# Shaping a minibinder against a bacterial ester cyclase

The target is an ester cyclase from bacteria, or possibly one domain of it, and the binder is a 65-residue miniprotein.

Target sequence: MTRGELNEIINNFFEAMNQYDVEKMGEFCTEDIVADEVAEPEPFSGVDAFKQAYSDLFQGYPNCTVKVEECSVDGSAVICQVRWRATNSGPFRGAEPTGKDVDLRIAYFFKLKDGKISRITEYYDVATLLVQQGQLEL

Starting binder: ELPPHVVRLKVKIKGHNIIAEWDFIEGRAYIFLDGEQKASEDVDSLIDAYVVLISEGIKLVEELE

Backbone model:
């Protein structure tokens, strides 16, 4: 795939995320996609689990936005720096909403296979998130 | 005031305040329901402390019902 084709896929994926369209997001992914959120204890796999994770996220943060600030292509990999902004206004992971804003810098590492996203590795500072939410005291 | 090697995490679940105090030198988290210590577990990372806070918090609140 060309660099332009890889960029287009990833930009369309983030556009679907900004529309909260989990079905569309899943269409860009392989059936066995691996989601490795480094801030979580374990990666998980499967496009259905991936879509459910984003459905849960959008329930907790229904007005979230992702802004792509920079992307780079290296072979079949795409690496993006993004800004994620949201308010925790819905329940998330069994906890009541905090009502507090989130503003995070996130690094996304995408691997593609046969024109679809086969792996997403995501880095963000979990301590920053929890402090912003009033959930962590140092 | 917390000692420098203790991190406090907190959430609210069904109106109850759940707190985890994670001592990262000892490698243990102590779980409090509405100010009363109810559990403790071995914990080796911040995210595991948060996961334990949520899972134990849900369990403790369900036991009140």
């Amino acid at each position: 795939m060309t660099r332009g084709e890889l960029n287009e896929i990833i930009n369309n994926f983030f556009e679907a995320m900004n529309q909260y369209d989990v079905e569309k997001m899943g269409e860009f992914c392989t059936e066995d996609i691996v989601a490795d959120e480094v801030a979580e204890p374990e990666p998980f796999s499967g496009v259905d689990a991936f879509k459910q994770a984003y459905s849960d996220l959008f329930q907790g943060y229904p007005n979230c936005t992702v802004k792509v600030e920079e992307c780079s292509v290296d072979g079949s990999a795409v690496i993006c720096q993004v800004r994620w902004r949201a308010t925790n206004s819905g329940p998330f992971r069994g906890a009541e909403p905090t009502g507090k804003d989130v503003d995070l810098r996130i690094a996304y590492f995408f691997k593609l296979k046969d024109g679809k996203i086969s792996r997403i590795t995501e880095y963000y500072d979990v301590a920053t998130l929890l402090v912003q939410q009033g959930q962590l005291e140092l | 005031e917390l000692p420098p090697h203790v991190v406090r995490l907190k959430v609210k679940i069904k109106g109850h305040n759940i707190i985890a105090e994670w001592d990262f030198i000892e490698g243990r988290a102590y779980i409090f329901l509405d100010g009363e210590q109810k559990a403790s577990e071995d914990v080796d990372s911040l995210i595991d402390a948060y996961v334990v806070l949520i899972s134990e918090g849900i369990k403790l609140v369900e036991e009140l019902e």

The site on the target consists of the C-terminal tail (Gly134 to Leu138), a loop from Arg93 to Glu96, a loop from Ala39 to Pro41, and the helical residues Val126, Ala127 and Leu130. At the start, the binder's first strand makes backbone hydrogen bonds with the tail and Glu96, while its helix lies against the target's helical residues, Ala39 and Pro41.

All structures and effects described here are computed from models of the interface, and none is measured. Each step alters the working design, the best so far. Substitutions always refer to the binder.

## The binder's helix and the start of its first strand

Step 1 changes isoleucine 47 to valine and isoleucine 58 to glutamine, and is predicted to be harmless. Val47 keeps the contact with target Ala39 and adds Glu40, Pro41 and Val126, while position 58 remains peripheral. The wider contact brings no net gain, and the starting design stays.

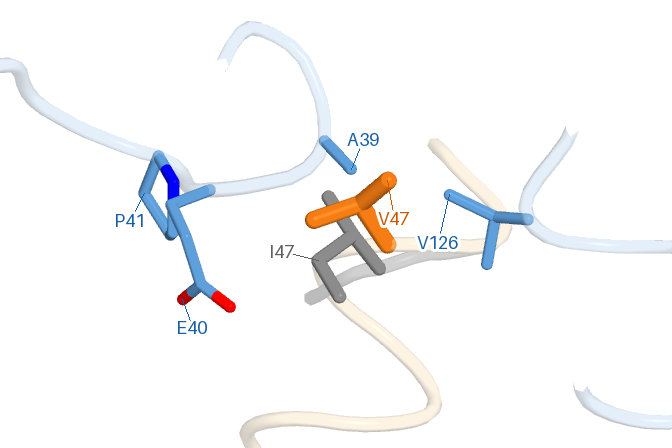
Isoleucine 47 to valine near target Ala39, Glu40, Pro41 and Val126, with the old side chain gray, the new one orange and the target blue. In every panel, a dashed line is a polar contact in that particular model; a bond that most other predictions lack is treated as absent in the text.

In step 2, valine 7 goes to aspartate and valine 51 to isoleucine. The modelled interaction gets far weaker, and the binder can no longer be placed reliably. Val7 had rested against target Leu136 and Leu138, and Val51 against Pro41. A charge beside those leucines may be costly, though that is conjecture without a trustworthy model.

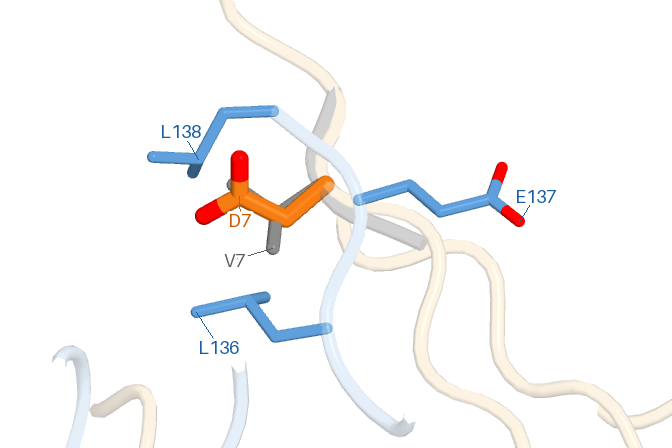
Valine 7 to aspartate, overlaid on the earlier design's pose, beside target Leu136, Glu137 and Leu138.

Step 3 pairs isoleucine 47 to valine with valine 51 to histidine, and the predicted effect is positive. Val47 touches target Ala39 and Val126. Where Val51 met only Pro41, His51 also reaches Glu40 and hydrogen-bonds to the backbone of Ala39. A ring that can both stack and bond plausibly suits this loop, although histidine is not tested alone. Both substitutions enter the working design.

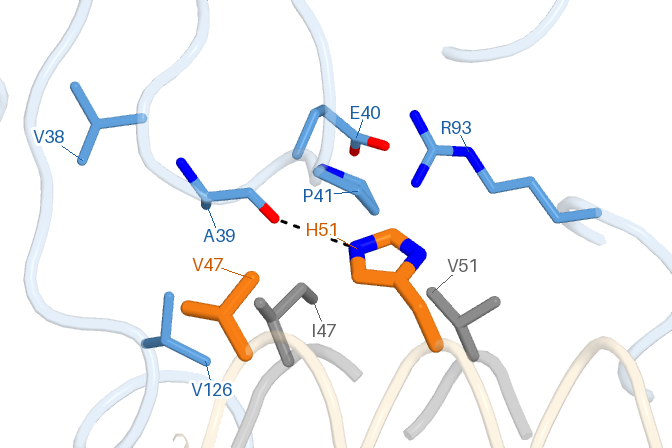
Isoleucine 47 to valine and valine 51 to histidine, with target Ala39, Glu40, Pro41 and Val126.

Valine 7 to alanine and aspartate 48 to arginine, in step 4, are expected to enhance affinity. Ala7 gives up close contact with target Leu136, but Arg48 lies against Pro41, which aspartate only grazed, and forms a salt bridge with target Glu42. Binder Leu2 and Leu46 gain contacts with target Glu137 and Val126, respectively. The charge reversal seems well suited to this acidic loop, but the credit is shared, and both are carried forward.

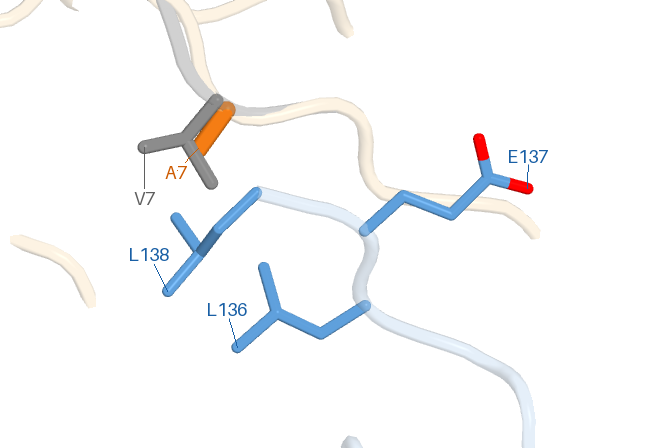
Valine 7 to alanine beside target Leu136, Glu137 and Leu138.

Step 5, arginine 8 to lysine with tyrosine 50 to phenylalanine, leaves predicted affinity about the same and is not kept. Lys8 retains the backbone bond and contact with target Glu137 but loses the salt bridge. Phe50 still meets target Leu130 and adds Gln135. Neither that bridge nor the tyrosine hydroxyl appears essential.

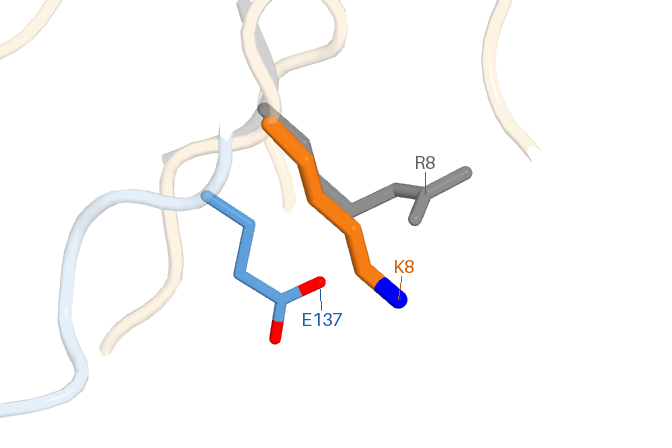
Arginine 8 to lysine next to target Glu137.

Step 6 takes leucine 2 to phenylalanine, leucine 9 to glutamate, glycine 15 to aspartate and tyrosine 50 to arginine. The set is computed to be strongly unfavorable. Phe2 adds contact with target Leu138 and Arg50 still reaches Leu130, but Glu9 loses leucine's close fit against Leu136, and Asp15 sits near the like charge of target Glu96. Charges on a hydrophobic patch and repulsion at the loop could both contribute.

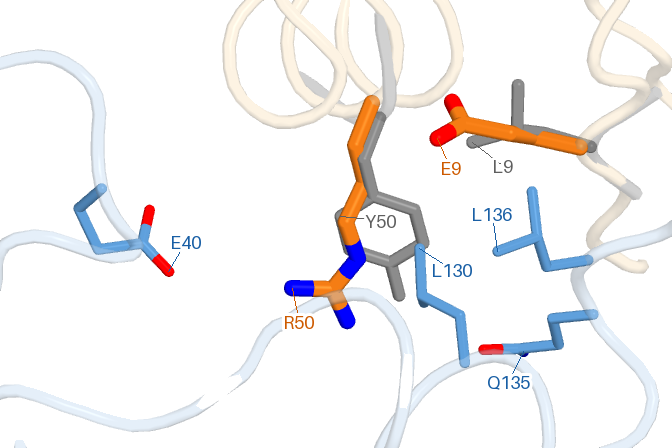
Tyrosine 50 to arginine and leucine 9 to glutamate, with target Glu40, Leu130, Gln135 and Leu136.

## The rim and the center of the interface

Step 7 brings histidine 5 to asparagine, isoleucine 54 to methionine, glutamate 56 to glutamine and glutamate 63 to alanine. The modelled interaction gets stronger, and all four join the working design. Only position 54 even brushes the target, at Arg93 and Ala95, so direct contacts do not explain the gain. Elsewhere, binder Leu2 reaches target Leu138, Val11 meets Ala95, and Lys10 adds a backbone bond to Gln135, while Leu46 and Val47 shed some contacts. Removing negative charge may help against an acidic target.

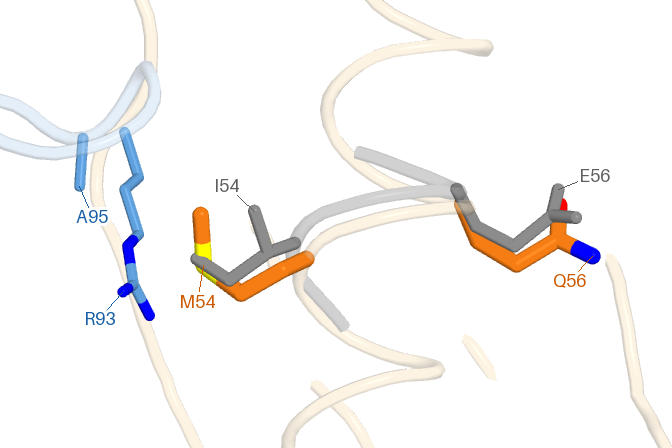
Isoleucine 54 to methionine and glutamate 56 to glutamine, with target Arg93 and Ala95.

With valine 11 to methionine and histidine 51 to phenylalanine, step 8 is predicted to be harmful. Met11 loosens the contact with target Ala95. Phe51 keeps Pro41 but loses Glu40, and has no ring nitrogen to bond with the Ala39 backbone. Either loss could matter, and the working design stands.

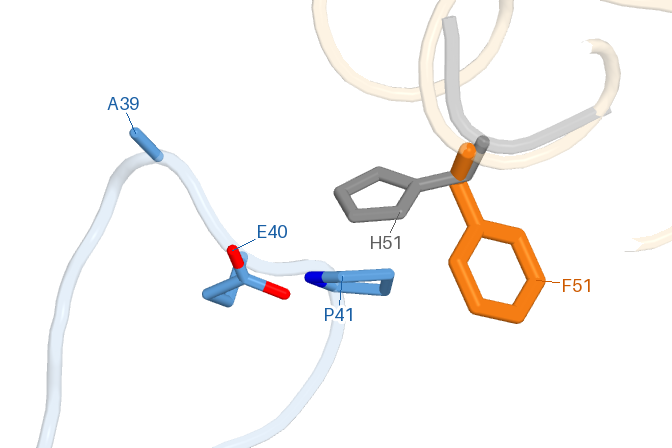
Histidine 51 to phenylalanine at target Ala39, Glu40 and Pro41.

Step 9 changes leucine 33 to methionine and alanine 39 to threonine, with no appreciable predicted effect. Neither binder position has lasting contact with the target. The extra bond from binder Lys10 to target Gln135 disappears, suggesting that it matters little. The pair is set aside.

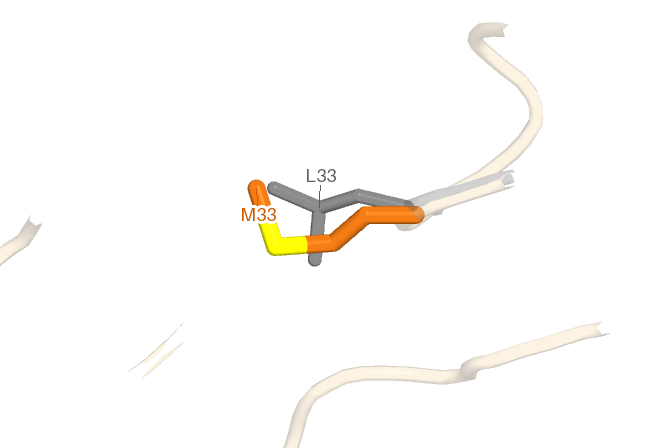
Leucine 33 to methionine, with no target residue close enough to show.

Step 10 combines arginine 8 to tyrosine, isoleucine 13 to threonine, lysine 14 to asparagine and valine 47 to leucine, and is expected to reduce affinity sharply. Tyr8 loses the salt bridge with target Glu137, Thr13 gains a hydrogen bond to the Gly94 backbone, and Asn14 and Leu47 keep their predecessors' contacts. Lys8 lost that bridge harmlessly, so the contacts fall short of explaining the drop. Removing two positive charges may contribute.

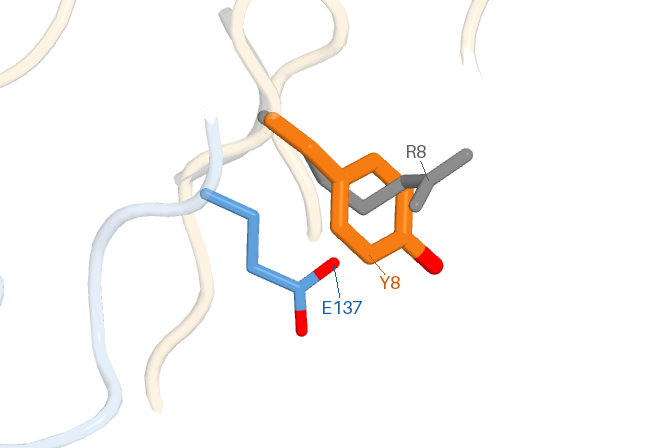
Arginine 8 to tyrosine next to target Glu137.

In step 11, glutamine 37 goes to glutamate, aspartate 42 to proline, valine 43 to alanine and leucine 53 to alanine. The predicted effect is neutral, and none is adopted. These binder positions lie off the interface. Binder Leu46 and Val47 regain some contacts, while Lys10 loses its packing against target Gln135.

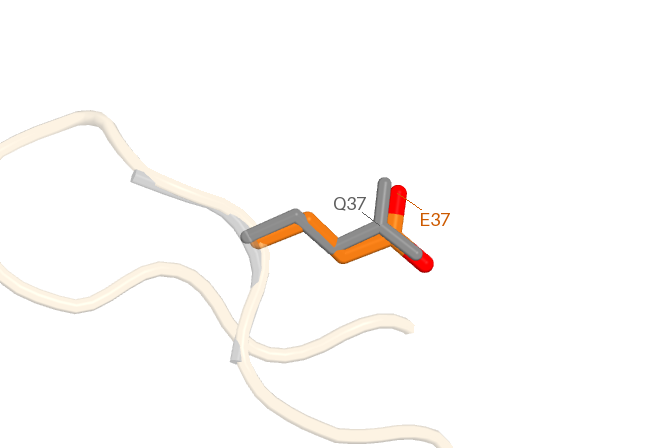
Glutamine 37 to glutamate, with no target residue within drawing distance.

## The target's tail and flanking loops

Step 12 makes alanine 7 to threonine, lysine 10 to glutamine, lysine 12 to glutamine and isoleucine 13 to methionine. Together they are computed to be unfavorable. Thr7 stays marginal, Gln12 holds target Glu96 as lysine did, and Met13 gains Gly94. However, Gln10 loses the salt bridge to Glu137, and binder Leu2 and the Arg8 backbone let go of the tail. That loosening, with less positive charge, may account for the result.

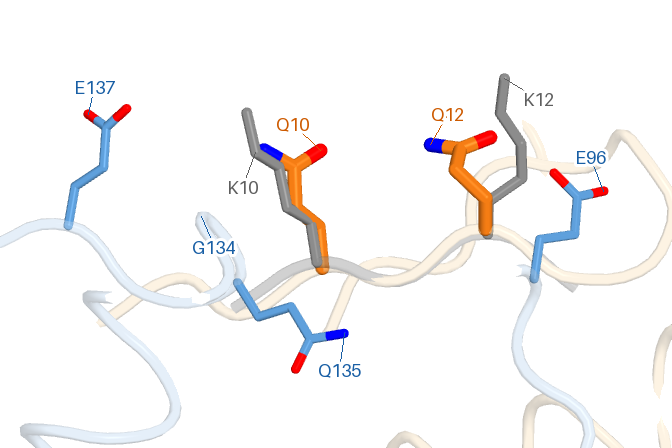
Lysine 10 to glutamine and lysine 12 to glutamine, with target Glu96, Gln135 and Glu137.

Alanine 7 to asparagine and arginine 8 to serine make up step 13, where the modelled interaction gets much weaker. Asn7 only skims the tail, as alanine did. Ser8 keeps the backbone bond to target Glu137 but loses both the packing and the salt bridge, and binder Leu2 comes away too. Serine is probably too short to stand in for arginine, though asparagine may share the cost.

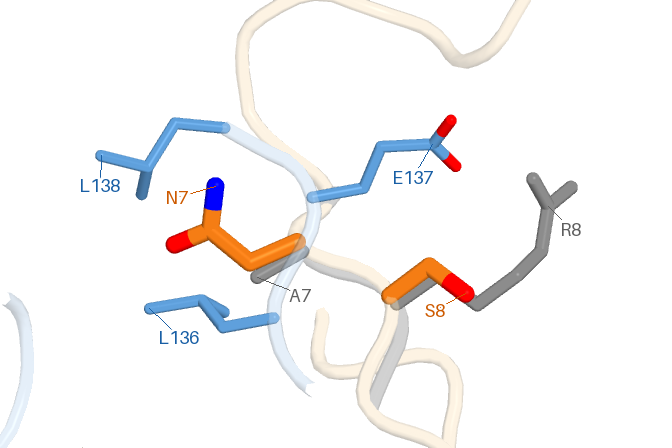
Arginine 8 to serine and alanine 7 to asparagine, beside target Leu136, Glu137 and Leu138.

Step 14 introduces alanine 7 to histidine, lysine 10 to threonine, tyrosine 50 to tryptophan and histidine 51 to tryptophan, and is predicted to be harmless. Thr10 loses the bridge to target Glu137, and Trp51 loses the bond to Ala39. Meanwhile, His7 settles against Leu138 and Trp50 spans Leu130 and Gln135. Ring packing may compensate for the lost polar contacts, but the working design is unchanged.

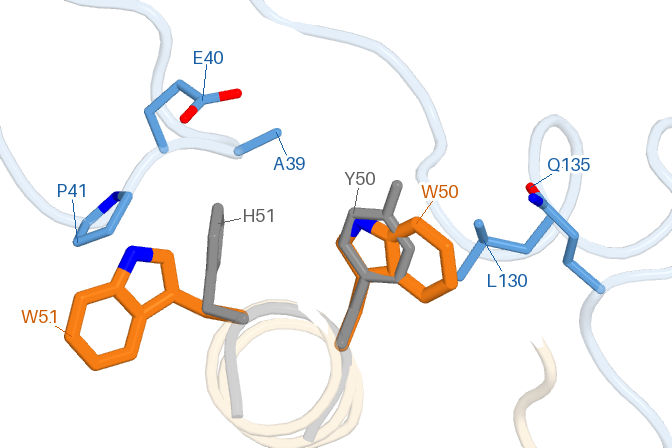
Histidine 51 to tryptophan and tyrosine 50 to tryptophan, with target Ala39, Glu40, Pro41, Leu130 and Gln135.

For step 15, valine 11 to proline and lysine 12 to arginine, the predicted effect is strongly negative. Arg12 adds a salt bridge with target Glu96, but Pro11 loses the contact with Ala95. Proline has no backbone NH and fits strands poorly, so it may strain the segment that pairs with the target.

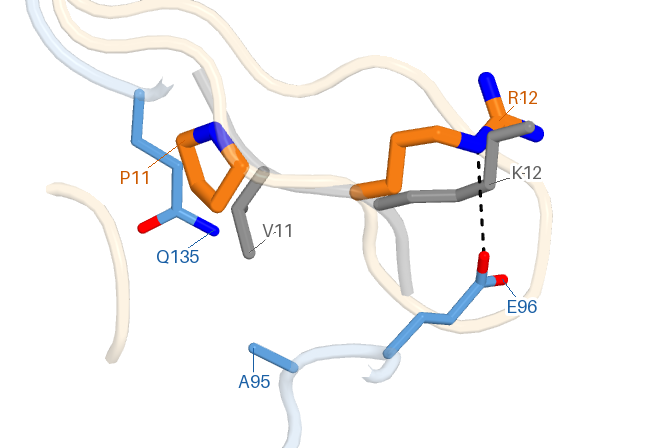
Lysine 12 to arginine and valine 11 to proline, with target Ala95, Glu96 and Gln135.

Step 16 changes valine 6 to alanine, glycine 15 to serine, valine 47 to aspartate and histidine 51 to arginine, and is expected to reduce affinity. Ala6 remains peripheral and Ser15 keeps the bond to target Glu96. Asp47 loses Ala39. Arg51 exchanges histidine's contacts for a salt bridge with Glu40, but also approaches the positive target Arg93, which may cancel the benefit.

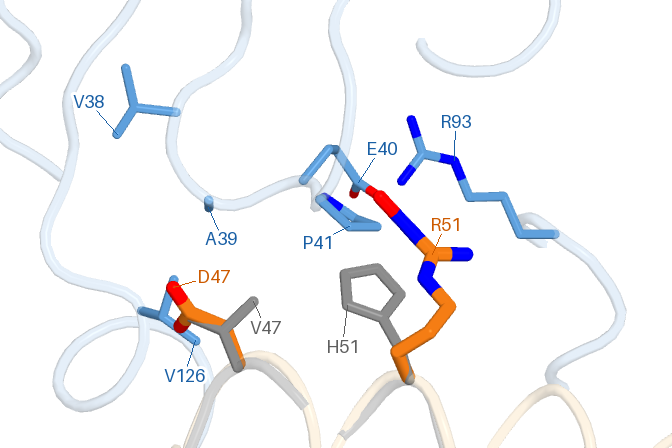
Histidine 51 to arginine and valine 47 to aspartate, with target Ala39, Glu40, Pro41, Arg93 and Val126.

Step 17 takes arginine 8 to histidine, lysine 10 to arginine, lysine 12 to glutamate and lysine 14 to arginine. The modelled interaction weakens. Arg10 and Arg14 preserve most of the lysines' contacts, but His8 retains only its backbone bond with target Glu137. Glu12 still contacts target Glu96, now acid against acid. The strand's reduced positive charge is a plausible cause.

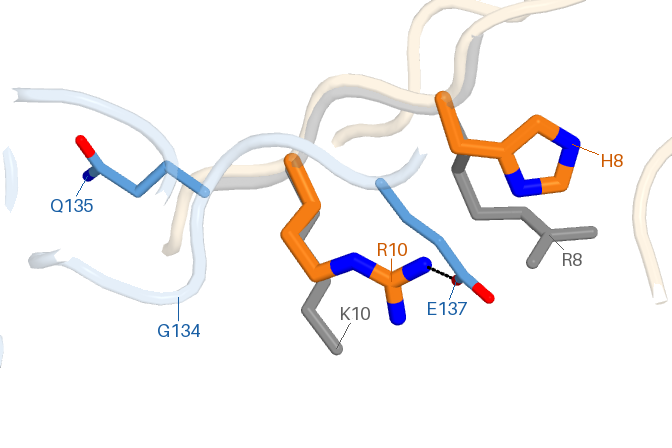
Lysine 10 to arginine and arginine 8 to histidine, with target Gly134, Gln135 and Glu137.

Valine 6 to threonine, leucine 9 to phenylalanine, isoleucine 13 to asparagine and glycine 15 to phenylalanine, in step 18, are computed to be very unfavorable. Thr6 and Asn13 touch the target only lightly. Phe9 adds target Leu130, but binder Leu46 loses Ala127, perhaps through crowding. Phe15 loses the bond to target Glu96, possibly because the loop needs glycine's flexibility.

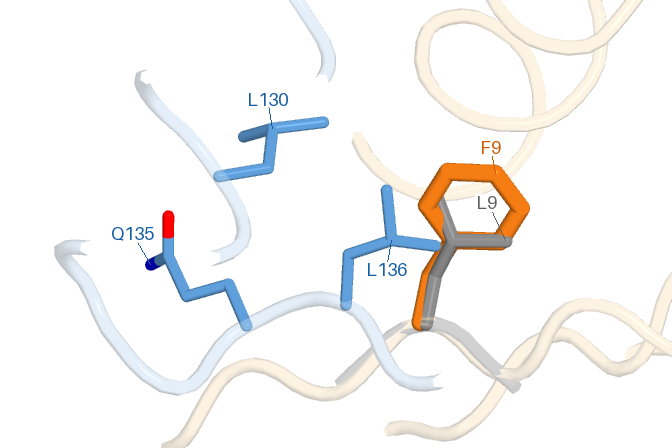
Leucine 9 to phenylalanine among target Leu130, Gln135 and Leu136.

Step 19 brings alanine 7 to isoleucine, leucine 9 to isoleucine, lysine 10 to isoleucine and leucine 46 to lysine, and is predicted to be very harmful. Ile7 gains target Leu138, and Ile10 touches Glu137 without a salt bridge. Ile9 and Lys46 both lose their hold on Leu136, and Lys46 only grazes Ala127. Giving up this hydrophobic cluster is the likeliest cause.

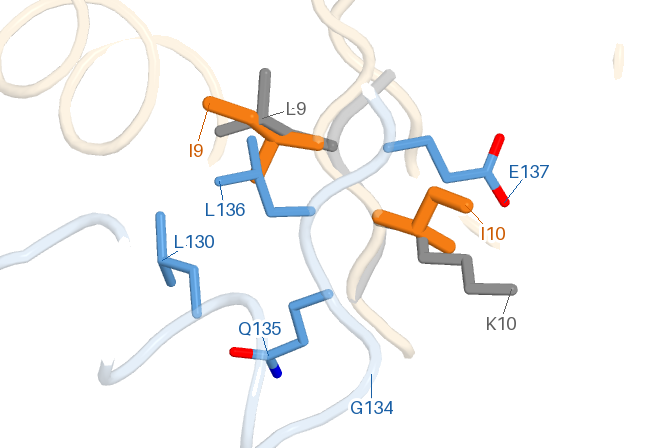
Lysine 10 to isoleucine and leucine 9 to isoleucine, with target Leu130, Gln135, Leu136 and Glu137.

## The interface as a whole

The best design is the one from step 7, with a confidently modelled interface and a predicted interaction far stronger than at the start. It carries Asn5, Ala7, Val47, Arg48, His51, Met54, Gln56 and Ala63, although the bridge from Arg48 to target Glu42 is not among its steady contacts.

Final binder: ELPPNVARLKVKIKGHNIIAEWDFIEGRAYIFLDGEQKASEDVDSLVRAYHVLMSQGIKLVEALE

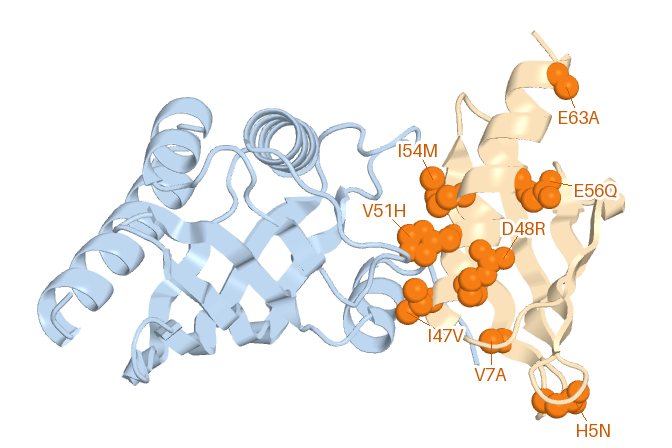
The final complex, with the target pale blue, the binder pale orange and side chains that differ from the start as orange spheres.

Since every step combines substitutions, preferences at single positions are inferences. The predictions favor an intact first strand, with binder positions 8, 10 and 12 pairing through their backbones with target Glu137, Gln135 and Glu96. Long, positive side chains suit these positions, especially 8, though no single salt bridge seems indispensable. Binder Leu2 covers the end of the tail, and Lys14 and Gly15 hold target Glu96 through their backbones.

Alongside the strand, the models favor binder Leu9 and Leu46 against target Leu136, Val11 against Ala95, Val47 between Ala39 and Val126, and an aromatic ring at 50 over Leu130. Histidine at 51 suits the target's Ala39 to Pro41 loop, with tryptophan tolerated in one combination.

The predictions argue against proline in the strand, charges at the hydrophobic positions 9, 46 and 47, acids near target Glu96, and replacing binder Leu9 or Gly15. An added salt bridge or hydrogen bond is not enough to raise predicted affinity when the surrounding fit suffers.